Substitutions in a minibinder designed against a cupin domain-containing protein

The target is a cupin domain-containing protein.

Target sequence: MSDPSPFPSGGGPGGGTVKKPWGWENRFAVTEKYLGKVIHINAGEMLSLQYHRQKDETLLVTKGAMDLQLEDDRGNLQTHRLTPGMARRIVPGRKHRMIGVEACEFFEVSSPEIDDVVRLEDKYGREGTSTA

Starting binder sequence: QLFEGGSREAAFNFGKFVLIYLARLEPGGKKFNFEEIKSYEDAERLLKEAAEKYPDKRPVAEAALRILEENRNR

All structures and effects on binding described here are computed predictions, and none is measured.

The first mutant, F3Q, alters a loop near the N-terminus of the starting binder, which serves as the baseline and has no reliable placement on the target. The substitution is predicted to be neutral. The binder remains unplaced, so no contacts can be assigned.

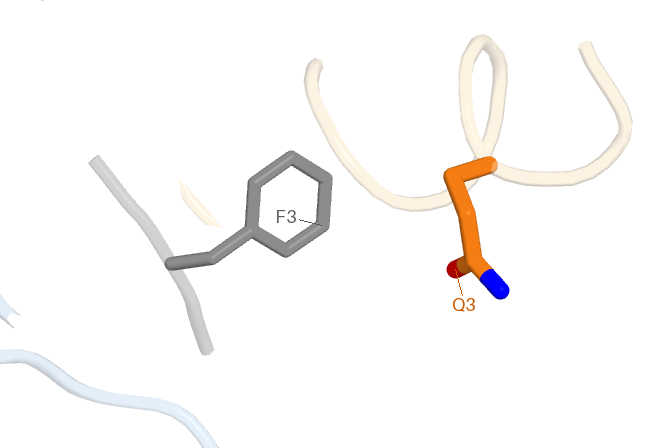
Close-up of F3Q, with the old side chain gray and the new one orange; target residues, blue in these views, are too distant to appear here. Throughout, dashed lines are the polar contacts of just the one model drawn; the text counts only contacts that most of the models share.

F3W puts a larger ring at the same position. Predicted binding is again unchanged, and the model still finds no convincing pose.

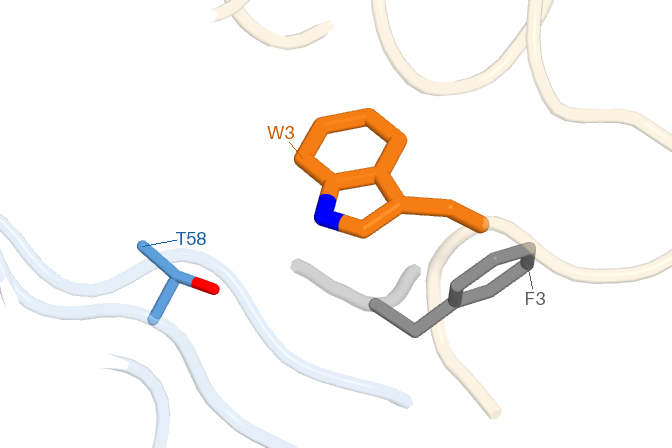
Close-up of F3W with the target's Thr58.

I20W/Y21F/R24M changes residues of the binder's first helix, none with a defined contact. This mutant is predicted to bind worse. It also lacks a dependable pose, leaving no structural explanation.

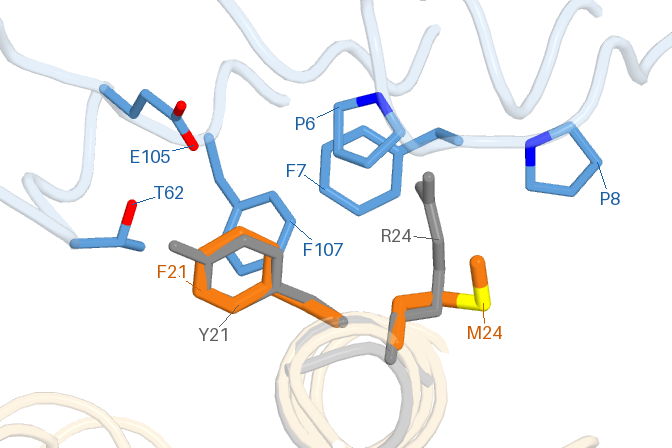
Y21F and R24M with the target's Pro6, Phe7, Thr62, Glu105 and Phe107.

E4F replaces an acidic loop residue, likewise without a known partner. The mutant is expected to be a far stronger binder and becomes the baseline. The binder now docks in a defined way, with Phe4 lying against the target's Asp56, Glu57, Val109, Ser110 and Ser111 and its backbone hydrogen bonding to Thr58. The ring probably buries surface where a glutamate would be repelled by the target's acidic residues.

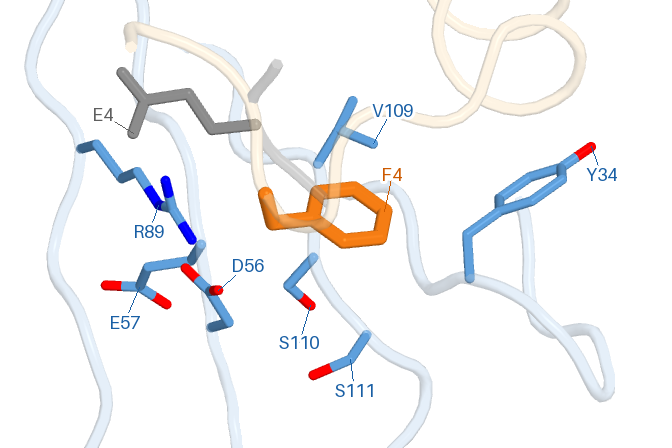
E4F with the target's Asp56, Glu57, Val109, Ser110 and Ser111.

F3Y/F4Q/V18A alters that ring along with Phe3, which touches the target's Val109, and Val18, which touches its Phe107. The combination is predicted to be strongly deleterious. The defined pose disappears, plausibly through the loss of Phe4, although the other substitutions may contribute.

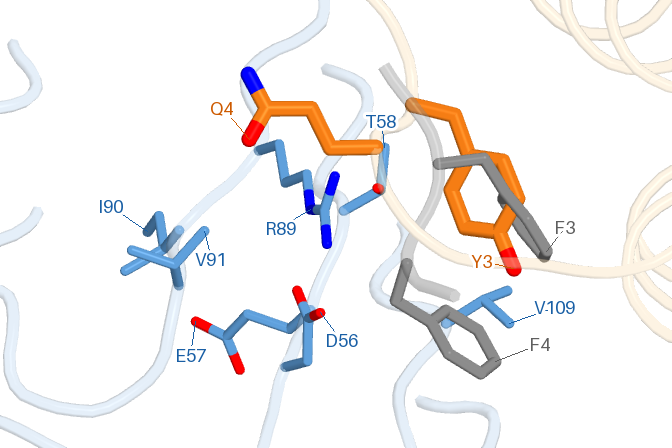
F4Q and F3Y, overlaid on the baseline pose, with the target's Asp56, Glu57, Thr58, Arg89 and Val109.

In N13A/F32Y, the outgoing Asn13 contacts and hydrogen bonds to the target's Tyr34, while Phe32 has no persistent target contact. This mutant is predicted to bind better and is carried forward. Ala13 still rests on Tyr34, suggesting that a small nonpolar contact suffices, and Tyr32 stays off the interface. The binder's Phe17 gains the target's Phe7. The N-terminal loop also rearranges, with Phe3 taking over the backbone bond to the target's Thr58 and much of the surface that Phe4 covered. Neither substitution can be credited alone.

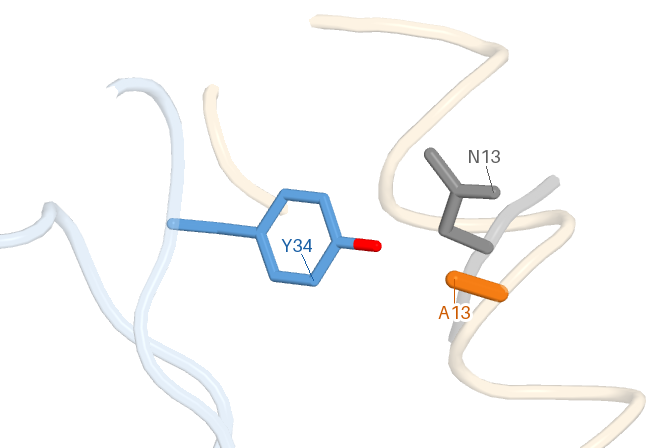
N13A with the target's Tyr34.

L2S/R24F replaces Leu2, which lies on the target's Thr58, Ala87 and Arg88, and Arg24, which contacts its Pro6 and hydrogen bonds to the backbone of Ser5 and Pro6. A weaker binder is expected. Ser2 only grazes the target, Phe24 keeps the Pro6 contact without the bonds, and the binder's Ala10 leaves the target's Tyr34. Lost packing and lost hydrogen bonds could both matter.

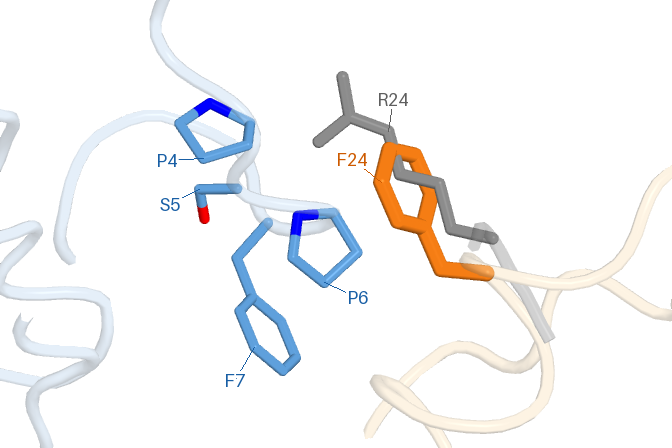
R24F with the target's Pro4, Ser5, Pro6 and Phe7.

L2V shortens the same leucine by itself. The model rates it neutral, and the baseline stands. Val2 touches the target's Ala87 and bonds to Thr58 through its backbone in place of Phe3, while Phe4 regains the target's Asp56 and Glu57. The loop appears to have alternative arrangements of similar merit.

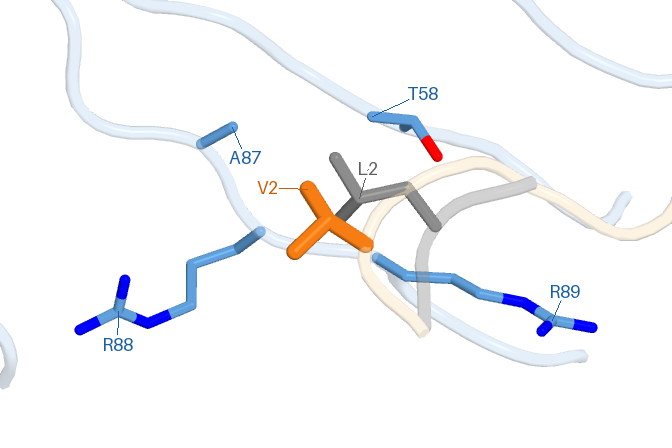
L2V with the target's Thr58, Ala87, Arg88 and Arg89.

F3L/F17L removes the ring of Phe3, which covers the target's Asp56, Glu57, Arg89, Ser110 and Ser111, and that of Phe17, which meets its Phe7, Phe28, Ala29 and Phe107. The mutant is predicted to bind about as well as the baseline and is not adopted. Leu3 makes little contact, Leu17 retains only Phe28, and the binder's Tyr21 loses its hydrogen bonds. Phe4 moves onto the target's Asp56 and Ser110, which may compensate.

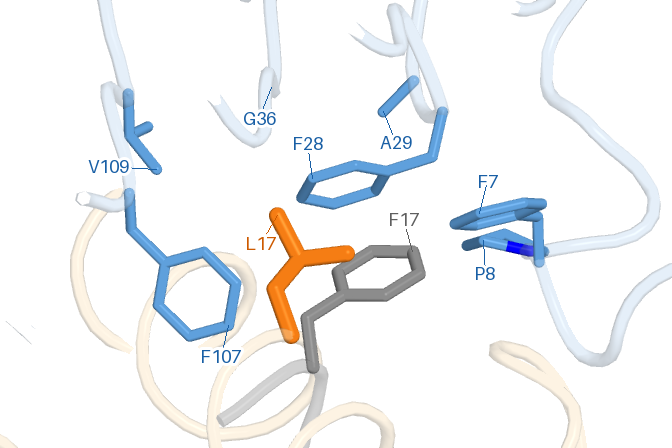
F17L with the target's Phe7, Phe28, Ala29 and Phe107.

F3Q/F4H/F14V changes Phe3 together with Phe4, which touches the target's Val109, and Phe14, which spans its Leu60, Phe107 and Val109. By the model, this mutant is much less likely to bind. Gln3 and His4 merely brush the target, and Val14 reaches only Val109. The likely problem is that no loop phenylalanine remains to stand in, while the helix also covers less nonpolar surface.

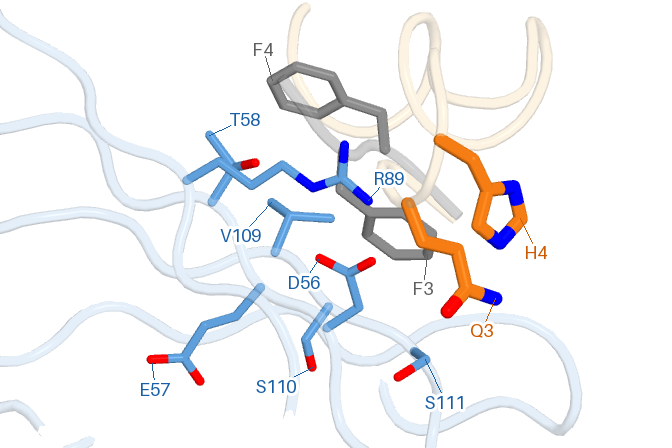
F3Q and F4H with the target's Asp56, Glu57, Arg89 and Val109.

V18L/R24Y alters Val18, on the target's Phe107, and Arg24, bonded to the backbone of its Ser5 and Pro6. The pair is predicted to be deleterious. Leu18 keeps Phe107 and Tyr24 keeps Pro6, but the hydrogen bonds are gone. As in L2S/R24F, a ring may be a poor match for this exposed target backbone, though the leucine's shape could also be responsible.

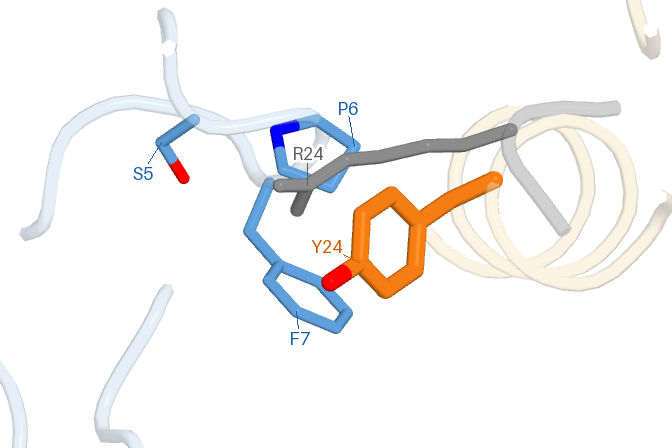
R24Y with the target's Ser5, Pro6 and Phe7.

A10E/Y21F involves Ala10, which rests on the target's Tyr34, and Tyr21, which contacts its Pro6, Phe7, Thr62 and Phe107 and hydrogen bonds to Thr62 and Glu105. Binding is predicted to be far worse. Phe21 preserves the packing but has no hydroxyl for those bonds, and Glu10 hardly meets the target's Lys33 and Tyr34. Either the missing hydroxyl or a charge in place of a small nonpolar contact could account for this.

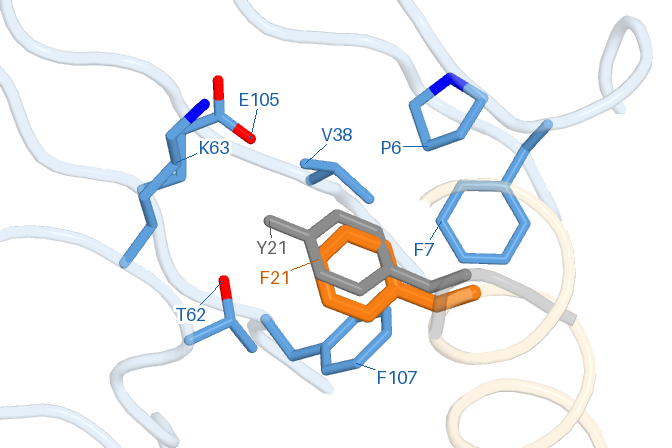
Y21F with the target's Phe7, Thr62, Glu105 and Phe107.

F17Y/R24A/P59F changes Phe17 in its nonpolar target patch, Arg24 beside the target's Pro6, and Pro59, which skims its Pro84 and Gly85. The mutant is expected to be a much weaker binder. Tyr17 loses the target's Phe107, Ala24 forms no hydrogen bonds, and Phe59 adds no real contact. A hydroxyl may be unwelcome in that patch, but its effect is not isolated.

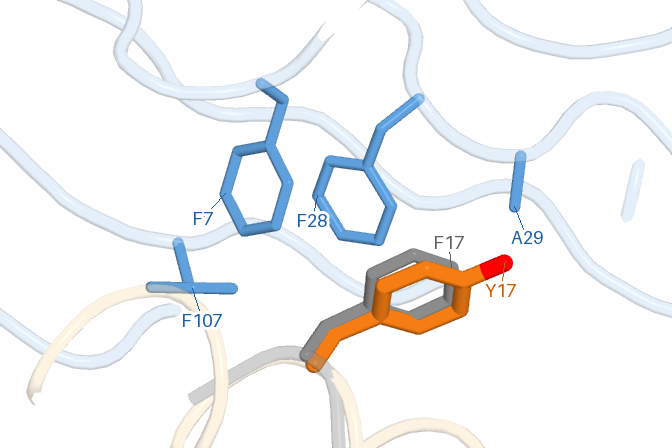
F17Y with the target's Phe7, Phe28, Ala29 and Phe107.

F3S/A13I/V60S replaces Phe3 near the target's Asp56 and Glu57, Ala13 on its Tyr34, and Val60 on its Thr62 and Pro84. The model predicts a strongly deleterious effect. The binder shifts, both serines make only glancing contact, and Ile13 stays on Tyr34. Reduced nonpolar packing and added bulk at position 13 may together displace it.

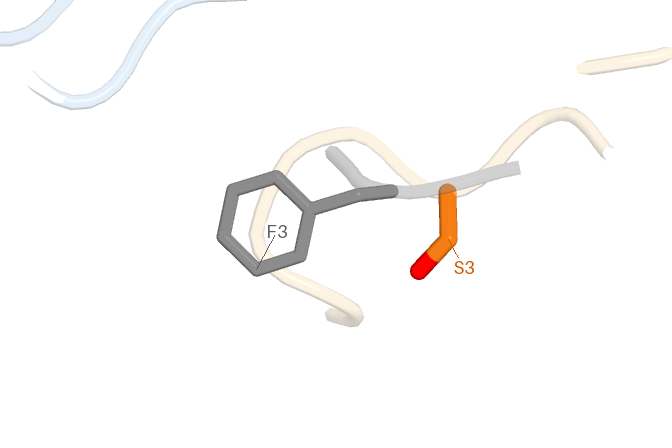
F3S, with the baseline overlaid on the mutant's pose and no target residue near enough to draw.

Q1T/V60M/A63Q alters Gln1, in slight contact with the target's Arg89, and two residues of the third helix: Val60 again, and Ala63, which sits on the target's Leu60 and Gly85. This mutant is predicted to bind far worse. Thr1 and Met60 keep the earlier contacts, and Gln63 even adds the target's Ala87 and a hydrogen bond to its Gly85 backbone. The contacts do not explain the result, though longer side chains may crowd the helix.

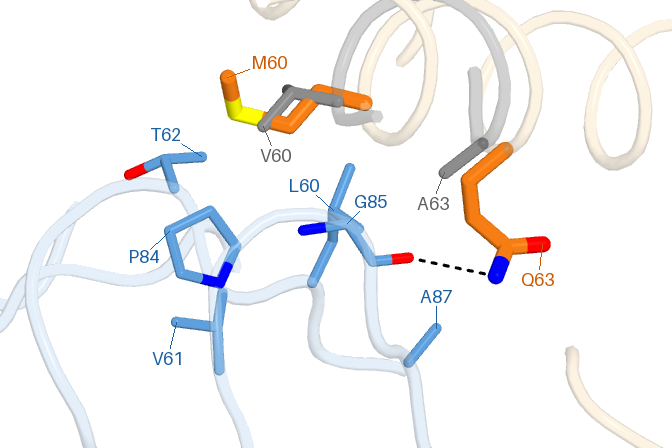
V60M and A63Q with the target's Leu60, Thr62, Pro84, Gly85 and Ala87.

Y21Q singles out the tyrosine that bonds to the target's Thr62 and Glu105. The mutant is less likely to bind, by the model. Gln21 keeps the Glu105 bond and most of the packing but loses the Thr62 bond and the Pro6 contact. Tyrosine seems to suit this mixed site by supplying both a ring and a hydroxyl.

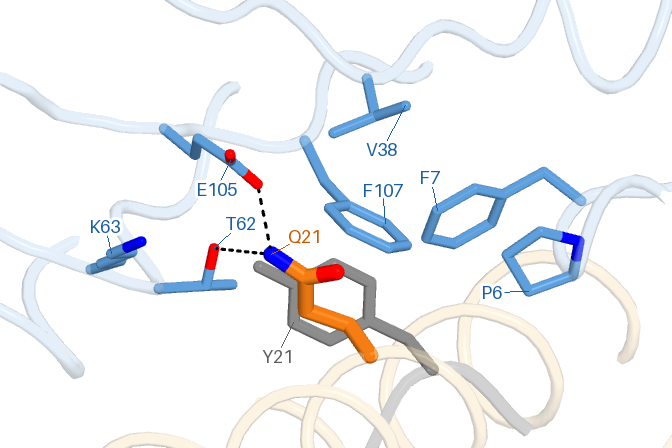
Y21Q with the target's Pro6, Phe7, Thr62, Glu105 and Phe107.

V18I/R24S returns to Val18 on the target's Phe107 and Arg24 on its Ser5 and Pro6. No appreciable change in binding is predicted, so the baseline is retained. Ile18 additionally reaches the target's Leu60, and Ser24 touches Pro6 without hydrogen bonding. The arginine's bonds therefore seem dispensable, at least when extra packing may offset them.

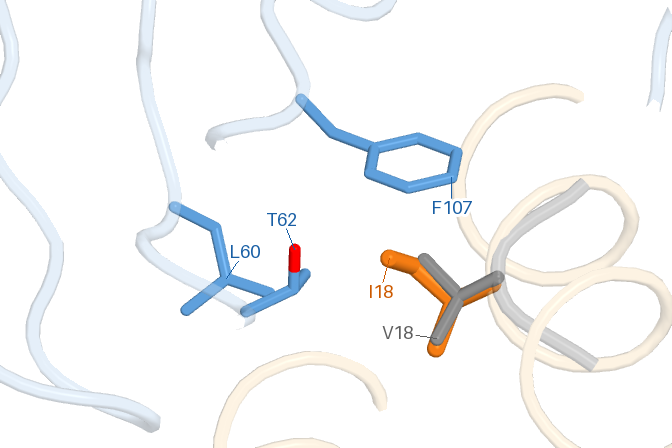
V18I with the target's Leu60, Thr62 and Phe107.

L2V/F3L/A10I changes Leu2 on the target's Thr58, Ala87 and Arg88, Phe3 on the surface around its Asp56, and Ala10 on its Tyr34. The mutant is expected to be a stronger binder and becomes the baseline. Val2 takes the backbone bond to Thr58 and keeps Ala87 and Arg88, while Leu3 and Ile10 touch the target only lightly. Phe4 gains the target's Tyr34, Asp56 and Ser110, suggesting that the loop settles around a single ring. L2V alone is predicted to be neutral, so the gain appears to need at least one of the other substitutions.

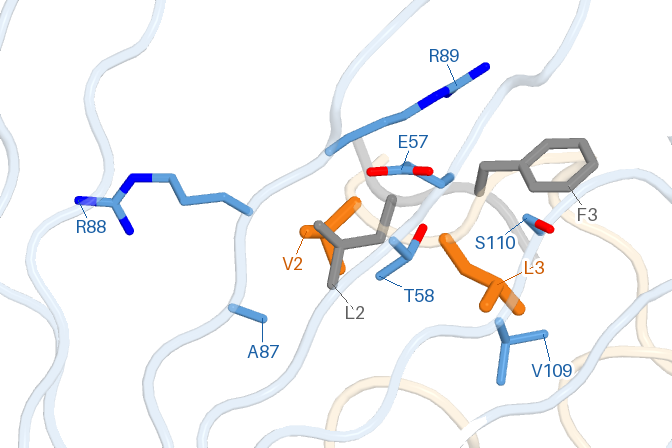
F3L and L2V with the target's Thr58, Ala87, Arg88 and Arg89.

L3S/I20F/F34D replaces Leu3, which grazes the target's Thr58 and Arg89, Ile20, on its Phe7, and Phe34, on its Pro4. Much weaker binding is predicted. Ser3 contacts Arg89 and takes the Thr58 bond from Val2, which loses its packing. Phe20 scarcely reaches Phe7, and Asp34 has no lasting contact. The cost probably reflects nonpolar contacts lost at several sites.

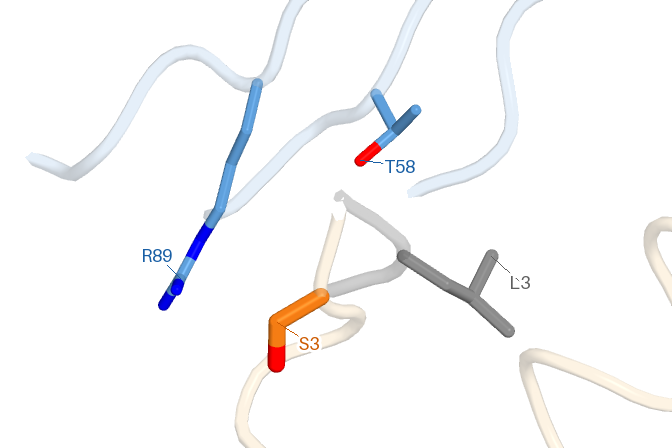
L3S with the target's Thr58 and Arg89.

The best design overall carries L2V/F3L/E4F/A10I/N13A/F32Y. It has a confidently modelled interface and is predicted to bind far better than the starting binder.

Final binder sequence: QVLFGGSREIAFAFGKFVLIYLARLEPGGKKYNFEEIKSYEDAERLLKEAAEKYPDKRPVAEAALRILEENRNR

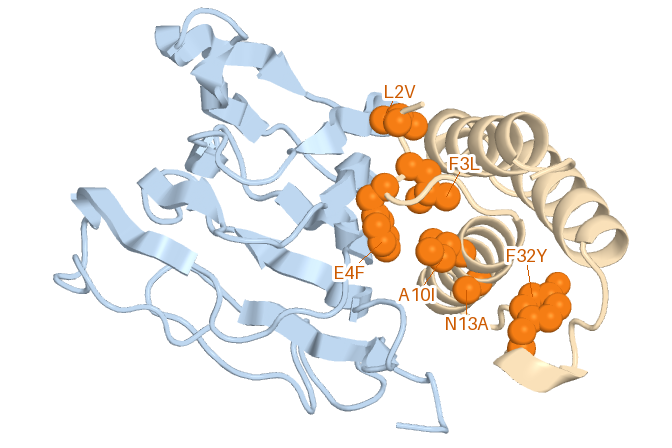
The final complex, with the target pale blue, the binder pale orange and the side chains that differ from the start as orange spheres.

The predictions favor, above all, a phenylalanine at binder position 4, lying against the target's Asp56 and Val109 to Ser111, in a loop whose backbone hydrogen bonds to Thr58. Valine or leucine suits position 2, and position 3 needs no ring once Phe4 is present. In the first helix, nonpolar residues at 14, 17, 18 and 20 cover the target's Phe7, Phe28, Leu60, Phe107 and Val109, and Tyr21 supplies a hydroxyl to its Thr62 and Glu105. Alanine suffices at binder position 13, and the compact Val60 and Ala63 fit the third helix's contact with the target.

The model disfavors glutamate at binder position 4 and glutamine at 21. On the weaker evidence of combined substitutions, it also argues against other polar residues in the N-terminal loop, a charge at 10 or 34, tyrosine at 17, phenylalanine at 21, rings at 24, and polar or longer side chains at 60 and 63.